The target is a NifU N-terminal domain protein of the NIF system for iron-sulfur cluster assembly: MTGYEEVILDHWRHPRNKGRLPSPDASAVEANPLCGDVVRIELAIHDGRVHDVRFEGEGCAISLAAASLLTELVQGKSVAEAAAVTDEALLSALGGVVRTRLSCALLPLRALRKALGATPHPRQ

The starting design is a 68-residue helical minibinder: SNLSEEELDREFERLFRELDRKIDRYLRNGRTKDDFDDIMDHHAEMWRRFPKKHRDRMDDRIFERLEQ

Folding the sequences together gives this model.
Amino acid sequence: MTGYEEVILDHWRHPRNKGRLPSPDASAVEANPLCGDVVRIELAIHDGRVHDVRFEGEGCAISLAAASLLTELVQGKSVAEAAAVTDEALLSALGGVVRTRLSCALLPLRALRKALGATPHPRQ
Amino acid sequence: SNLSEEELDREFERLFRELDRKIDRYLRNGRTKDDFDDIMDHHAEMWRRFPKKHRDRMDDRIFERLEQ
């Protein structure tokens, strides 16, 4: 088993960064009304970097696996790098997603973009 | 007018056998992406229709048969 199915099954069975942050700098929820999937992304941002990221969600295996993978892609990255993750980059990292599952796969990225758009950068 | 518990269980078992047939096809045909996506689509449809205990059974079957 390689590529696409390996990524989906691994991240679905063993999600990374699942849970909540105690004091997130940003949080956003996105829902897909077509399939009922819901994903929350929470960020802790220190010195312009994603220090910590968590997700919670309910939905199909593809959306949960995508959320898990996305948190790994952005952990430790600058806010600018996290904001630059494209739809194509996430879909490619998942190993390609069939057309009928694109909305499920991209839901966590929508949540991340929403959280990043609402985030004041912490400074003192 | 929800299905009775017995009707729900019968419908689940029917779809669960179909899930197994899709897994059989995937394994027999050399683990193609199209057959994998067919399994995942079927699982997503069932996930929306059935409660947690049925969902857990579906997930366990997929992991048991697809992870080596």

The binder lays its second and third helices across a site with three parts. The target's Y4 leads into a helix displaying E5, I8, L9, W12 and R13. Nearby lies a patch formed by its C35 and E58 to I62, and a target loop from G95 to R101 completes the surface.

Nothing here is measured: all structures and effects on binding are computed predictions. Swaps are always in the binder, and each variant is compared with the parent sequence, the best design so far.

## Variant 1

What does W47F/D56K/D59W/E67M do to binding? It is predicted to impair it, so the swaps are dropped.

The binder's F47 keeps the tryptophan's contacts with target E58 and G59 and adds C60. Binder W59 rests on target W12 as the aspartate does, while M67 trades a salt bridge to target R13 for packing against L9 and R13. Binder position 56 has no lasting contact either way. These contacts do not explain the loss.

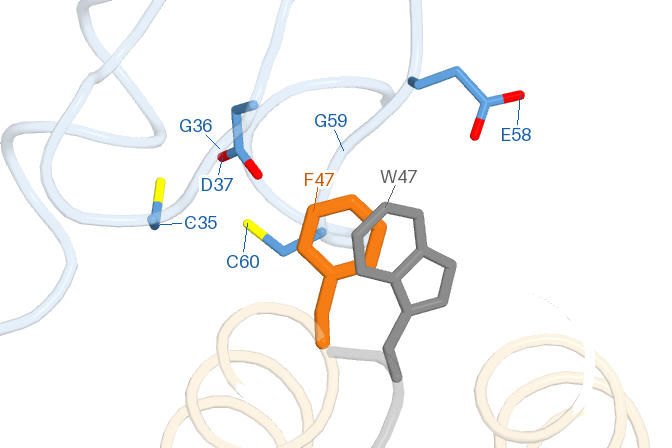
W47F is shown near target E58, G59 and C60, with the old side chain gray, the new one orange and target residues blue. In every panel, a dashed line is a polar contact in that particular model; the text counts only contacts that most of the models share.

## Variant 2

Is it true that D41E is predicted to bind more poorly than the parent sequence? No, modelled binding is comparable, and the aspartate stays.

On the binder's second helix, D41 forms a salt bridge with target R101. Glutamate, one carbon longer, hydrogen bonds to target T100 instead, so one polar contact seems to compensate for another.

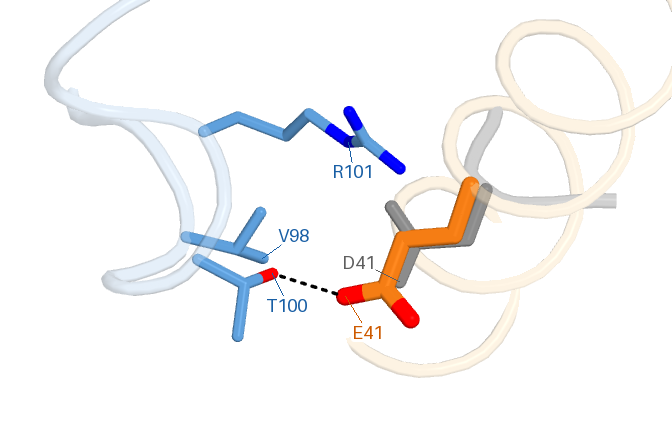
D41E is shown beside target V98, T100 and R101.

## Variant 3

Will Y26H/H43K/F63I/L66Y let the binder engage the target more strongly? No, predicted binding is far weaker, and the variant is set aside.

In the parent sequence, Y26 hydrogen bonds to target E5, while binder H43, F63 and L66 together cover target L9, W12 and R13. The variant has no reliable placement. Reshaping so much of that cover may be responsible, but no single swap can be blamed.

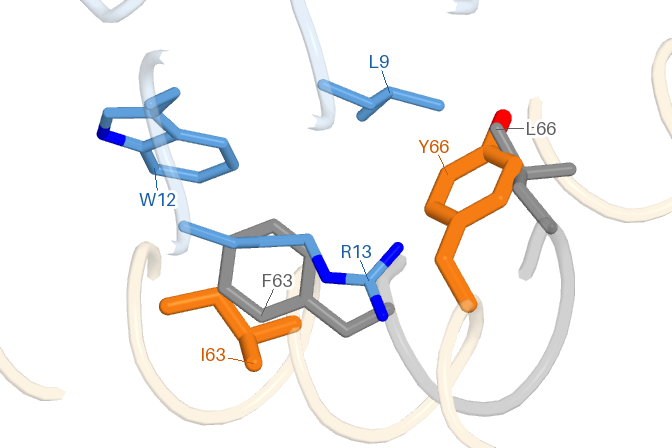
F63I and L66Y are shown with target L9, W12 and R13.

## Variant 4

How does R31K/F36Y/R48K/F63Y affect binding? It severely impairs predicted binding, and the parent sequence stands.

Before the swaps, binder R31 grazes target M1 and E5, and binder R48 leans on target C35. The two phenylalanines lie along the target helix, with binder F36 against target Y4, E5, I8 and L9. Tyrosine hydroxyls could be costly to bury there, though no dependable complex emerges to check this.

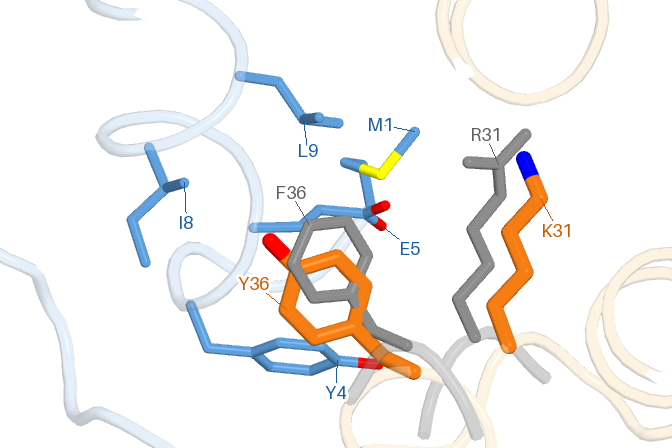
F36Y and R31K are shown with target M1, Y4, E5, I8 and L9.

## Variant 5

Should we expect F63I to bind more poorly than the parent sequence? Yes, computed binding is weaker, so phenylalanine remains.

From the binder's third helix, F63 spans target L9, W12 and R13. Isoleucine holds only the last two, and a new contact between binder H43 and target C60 does not rescue it. A side chain that branches next to the backbone may fit this spot poorly.

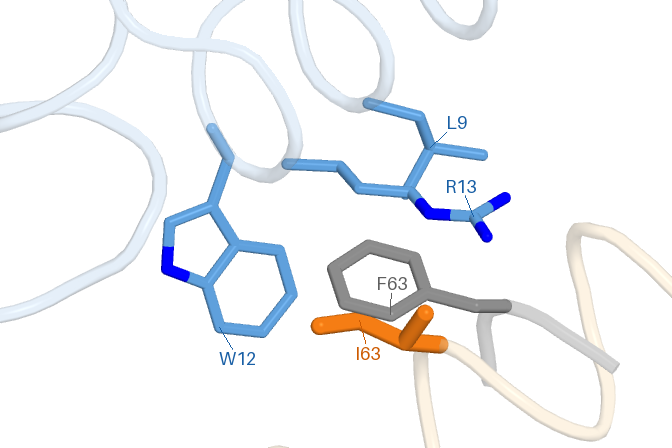
F63I is shown against target L9, W12 and R13.

## Variant 6

Will E67N give the binder a stronger hold? No, the predicted hold is about the same, and the swap is not kept.

Near the binder's C terminus, asparagine gives up the salt bridge to target R13 and finds no stable partner, while binder Q68 settles against target L9. The bridge may be worth little, as is common for exposed charges, or the new packing may offset its loss.

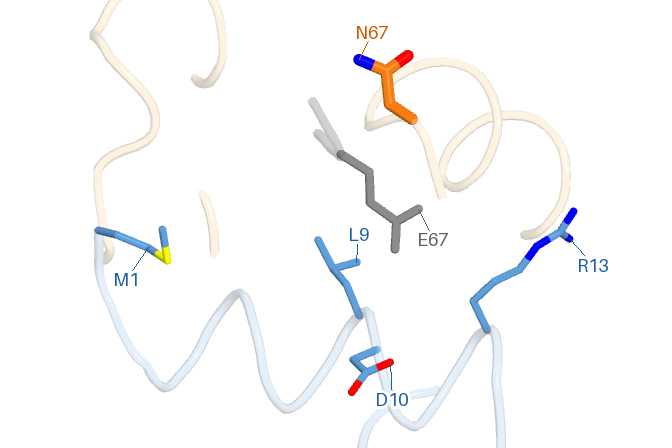
E67N is shown near target L9, D10 and R13.

## Variant 7

What happens to binding with Y26R/F36Y/I62V/L66I? It is predicted to fall sharply, leaving the parent sequence in place.

These swaps alter the binder's hydrogen bond partner for target E5 and its packing around target Y4, I8, L9 and W12. The resulting complex is too uncertain to read. F36Y now appears in two large losses, which makes it suspect, although other swaps accompany it both times.

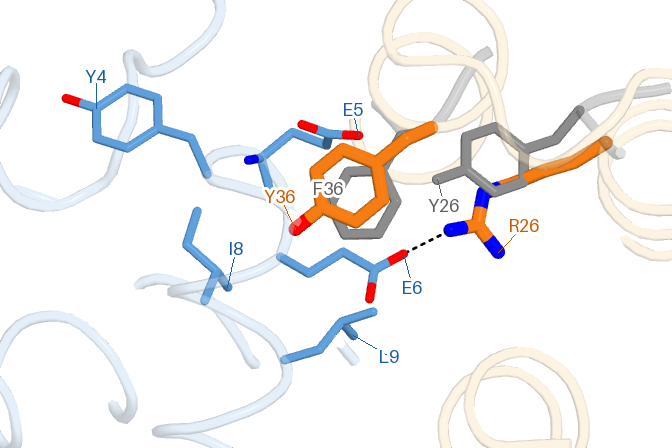
F36Y and Y26R are shown with target Y4, E5, I8 and L9.

## Variant 8

Is it true that F63L is expected to bind more poorly than the parent sequence? No, predicted binding is comparable, and F63 is retained.

Leucine packs against target W12 and R13 and adds a backbone hydrogen bond to R13. Binder M40, D41 and H43 also gain contacts with target I62, T100 and C60, respectively. Leucine loses target L9 just as isoleucine does, so that loss alone cannot explain F63I; side-chain shape probably matters.

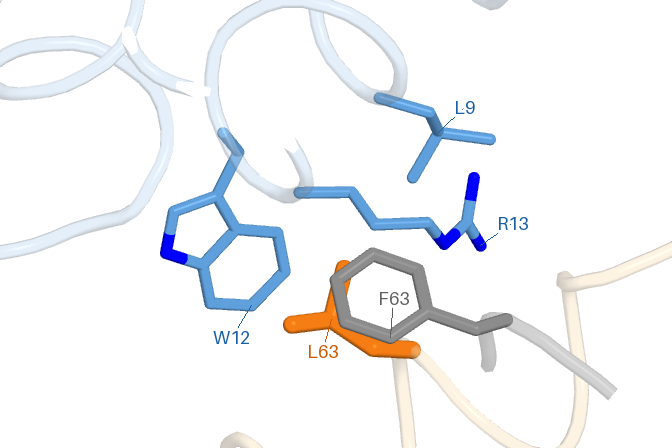
F63L is shown against target L9, W12 and R13.

## Variant 9

Will H43M/A44E/F63W/E67Y let the binder engage more strongly? No, much less strongly in the prediction, and none of it carries forward.

Binder H43, F63 and E67 originally gather around target W12 and R13, while the small binder A44 just brushes target C60 and R101. Larger residues at 44, 63 and 67 might crowd the interface, but without a trustworthy arrangement that remains a guess.

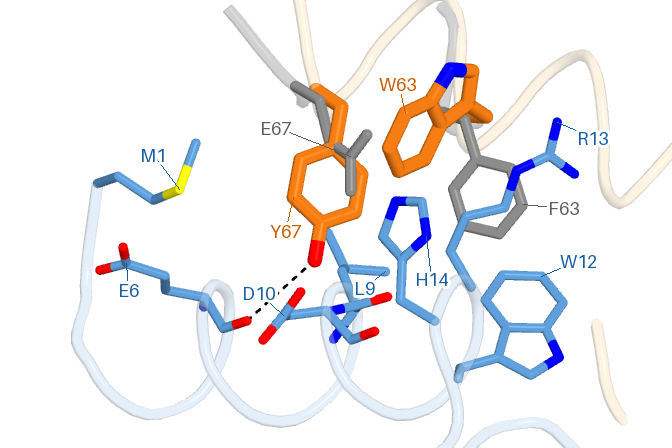
E67Y and F63W are shown near target L9, D10, W12 and R13.

## Variant 10

What does Y26K/D37V/H43I/I62K do to binding? It greatly weakens modelled binding and is discarded.

Valine cannot make the side-chain hydrogen bond from binder D37 to target Y4, and lysine puts a charge where binder I62 meets target W12. The binder's Y26 and H43, partners of target E5 and W12, go too. Any of these could contribute, as the variant finds no convincing position.

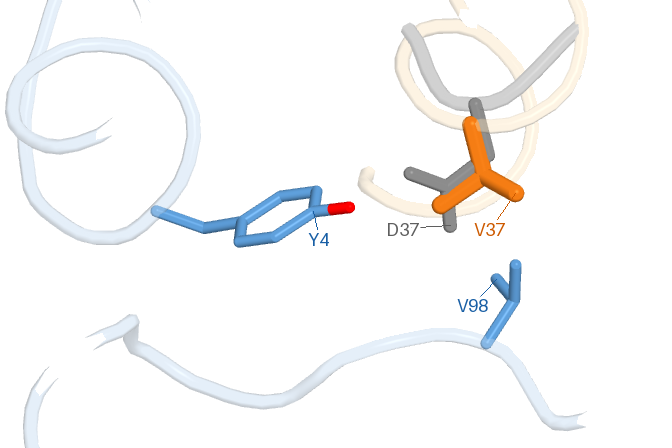
D37V is shown with target Y4 and V98, with the variant overlaid on the parent's pose.

## Variant 11

Should we expect E67M to bind more poorly than the parent sequence? No, it is predicted to bind more strongly and becomes the new parent sequence.

Methionine replaces the salt bridge to target R13 with packing against both L9 and R13. The gain comes even though binder Y26 loses its hydrogen bond to target E5. Since asparagine also removes the charge without benefit, the flexible nonpolar chain is the likely advantage.

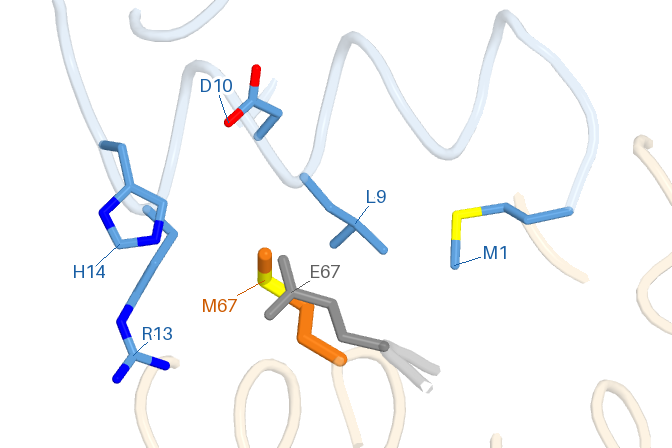
E67M is shown near target L9, D10 and R13.

## Variant 12

Will D59W give the binder a stronger hold? No, the computed hold is far weaker, so aspartate stays.

The binder's D59 sits on its third helix against target W12. Pairing two tryptophans can sound attractive, but large rings need room and a suitable angle. Here no well-defined complex results, perhaps because the added bulk disturbs how the helix sits.

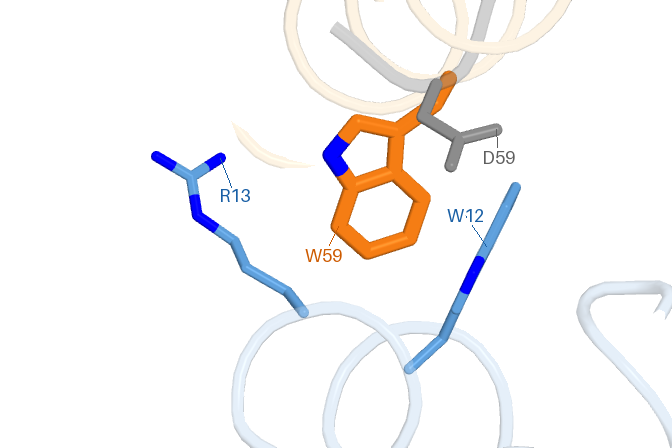
D59W is shown beside target W12 and R13.

## Variant 13

How does K33R/H43E/W47F/Q68N affect binding? It enhances predicted binding, and all four swaps join the parent sequence.

Where binder K33 simply rests on target Y4, arginine adds a backbone hydrogen bond to Y4, packs against target G96 and hydrogen bonds to the backbone of G95 and G96. Binder E43 keeps target W12 and reaches C60 and A61, hydrogen bonding to the A61 backbone. Binder F47 retains target E58 and G59 while exchanging G36 for C60, and binder position 68 stays unengaged.

Elsewhere, binder R31 and T32 gain backbone hydrogen bonds to target Y4 as binder D37 loses its bond there, and binder M40 meets target I62. Arginine suits backbone carbonyls and glutamate suits backbone amides, which may explain the gain, but the credit belongs to the set.

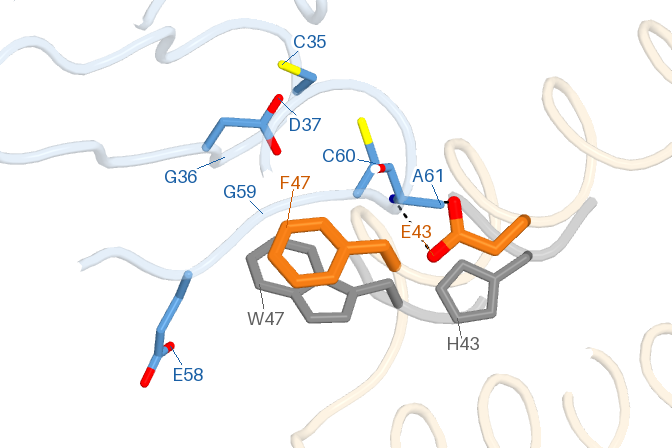
W47F and H43E are shown with target G36, E58, G59, C60 and A61.

## Variant 14

Is it true that F36L/M40I/R55E/I62L is predicted to bind more poorly than the parent sequence? Yes, by a wide margin, and it is dropped.

Binder F36 loses the ring that spans target Y4, E5, I8 and L9, while binder M40 and I62 change shape against target I62 and W12, respectively. R55E turns the salt bridge partner of target E58 into a like charge. Poorer packing and repulsion are both plausible, but the modelled placement is unreliable.

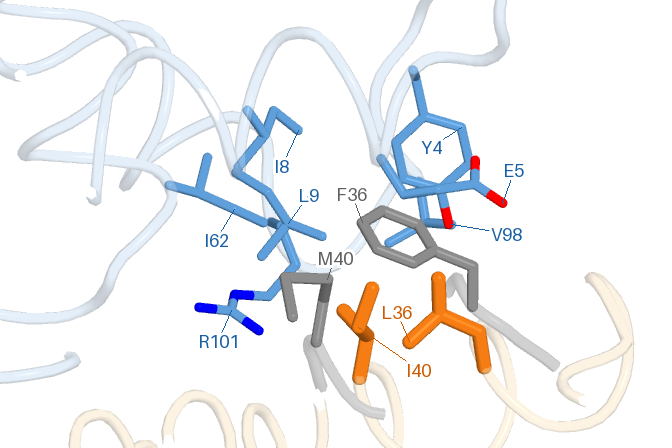
F36L and M40I are shown with target Y4, I8, L9 and I62.

## Variant 15

Will D59W let the current parent sequence engage the target more strongly? No, it is predicted to engage less strongly, and D59 is kept.

This time tryptophan packs against target W12 and L64, and binder M40 gains a backbone hydrogen bond to target R101. However, binder R31 and T32 lose their bonds to target Y4, as does binder D41 with target T100. Accommodating the ring seems to cost contacts elsewhere.

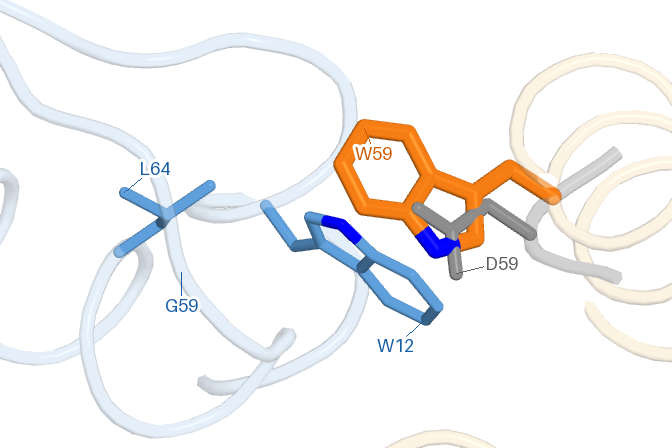
D59W is shown with target W12, G59 and L64.

## Variant 16

What does L66Q do to binding? It is predicted to impair it severely, so leucine stays.

The binder's L66, at the end of its third helix, lies against target L9. Glutamine is similar in size but polar, and the variant cannot be placed with confidence. This suggests that the hydrophobic contact matters.

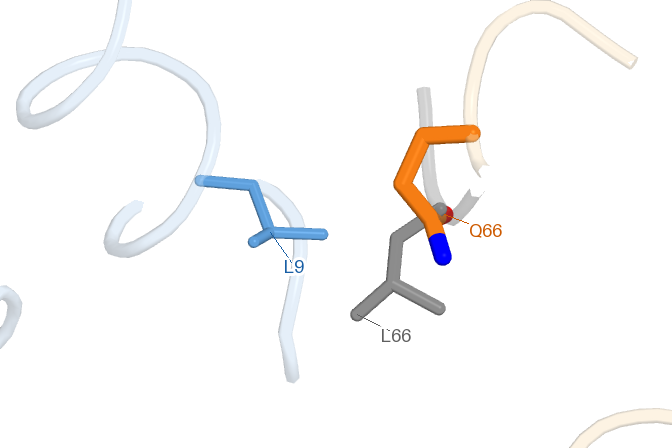
L66Q is shown beside target L9, with the variant overlaid on the parent's pose.

## What this target wants

The best design carries K33R/H43E/W47F/E67M/Q68N and is predicted to bind far better than the start, with a confidently modelled interface: SNLSEEELDREFERLFRELDRKIDRYLRNGRTRDDFDDIMDHEAEMFRRFPKKHRDRMDDRIFERLMN

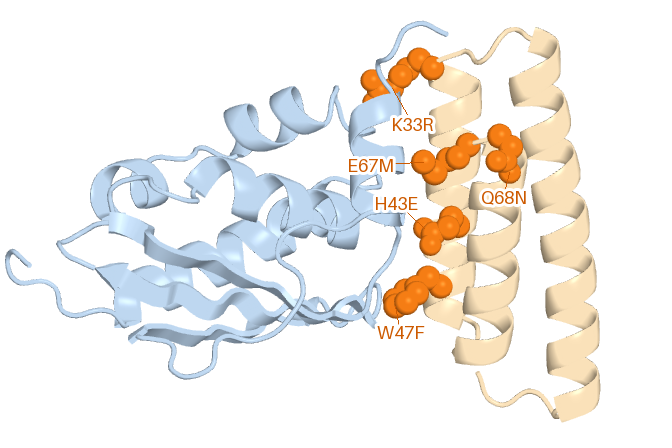
The final complex is shown with the target pale blue, the binder pale orange and side chains that differ from the start as orange spheres.

The predictions favor a nonpolar cover over the target helix: binder F36 against target Y4, I8 and L9, binder I62 and F63 against target W12, and binder L66 and M67 against target L9. Single swaps support leucine at 66, methionine at 67, and phenylalanine or leucine at 63.

Around that cover, they favor polar side chains that reach the target backbone, binder R33 and E43, together with F47 over target E58 to C60, though these are supported only as a group. Either acid serves at binder position 41, facing target T100 and R101.

In the binder, the predictions argue against glutamine at 66, isoleucine at 63 and tryptophan at 59. Replacing F36 also calls for caution, since every combination that does so fares far worse.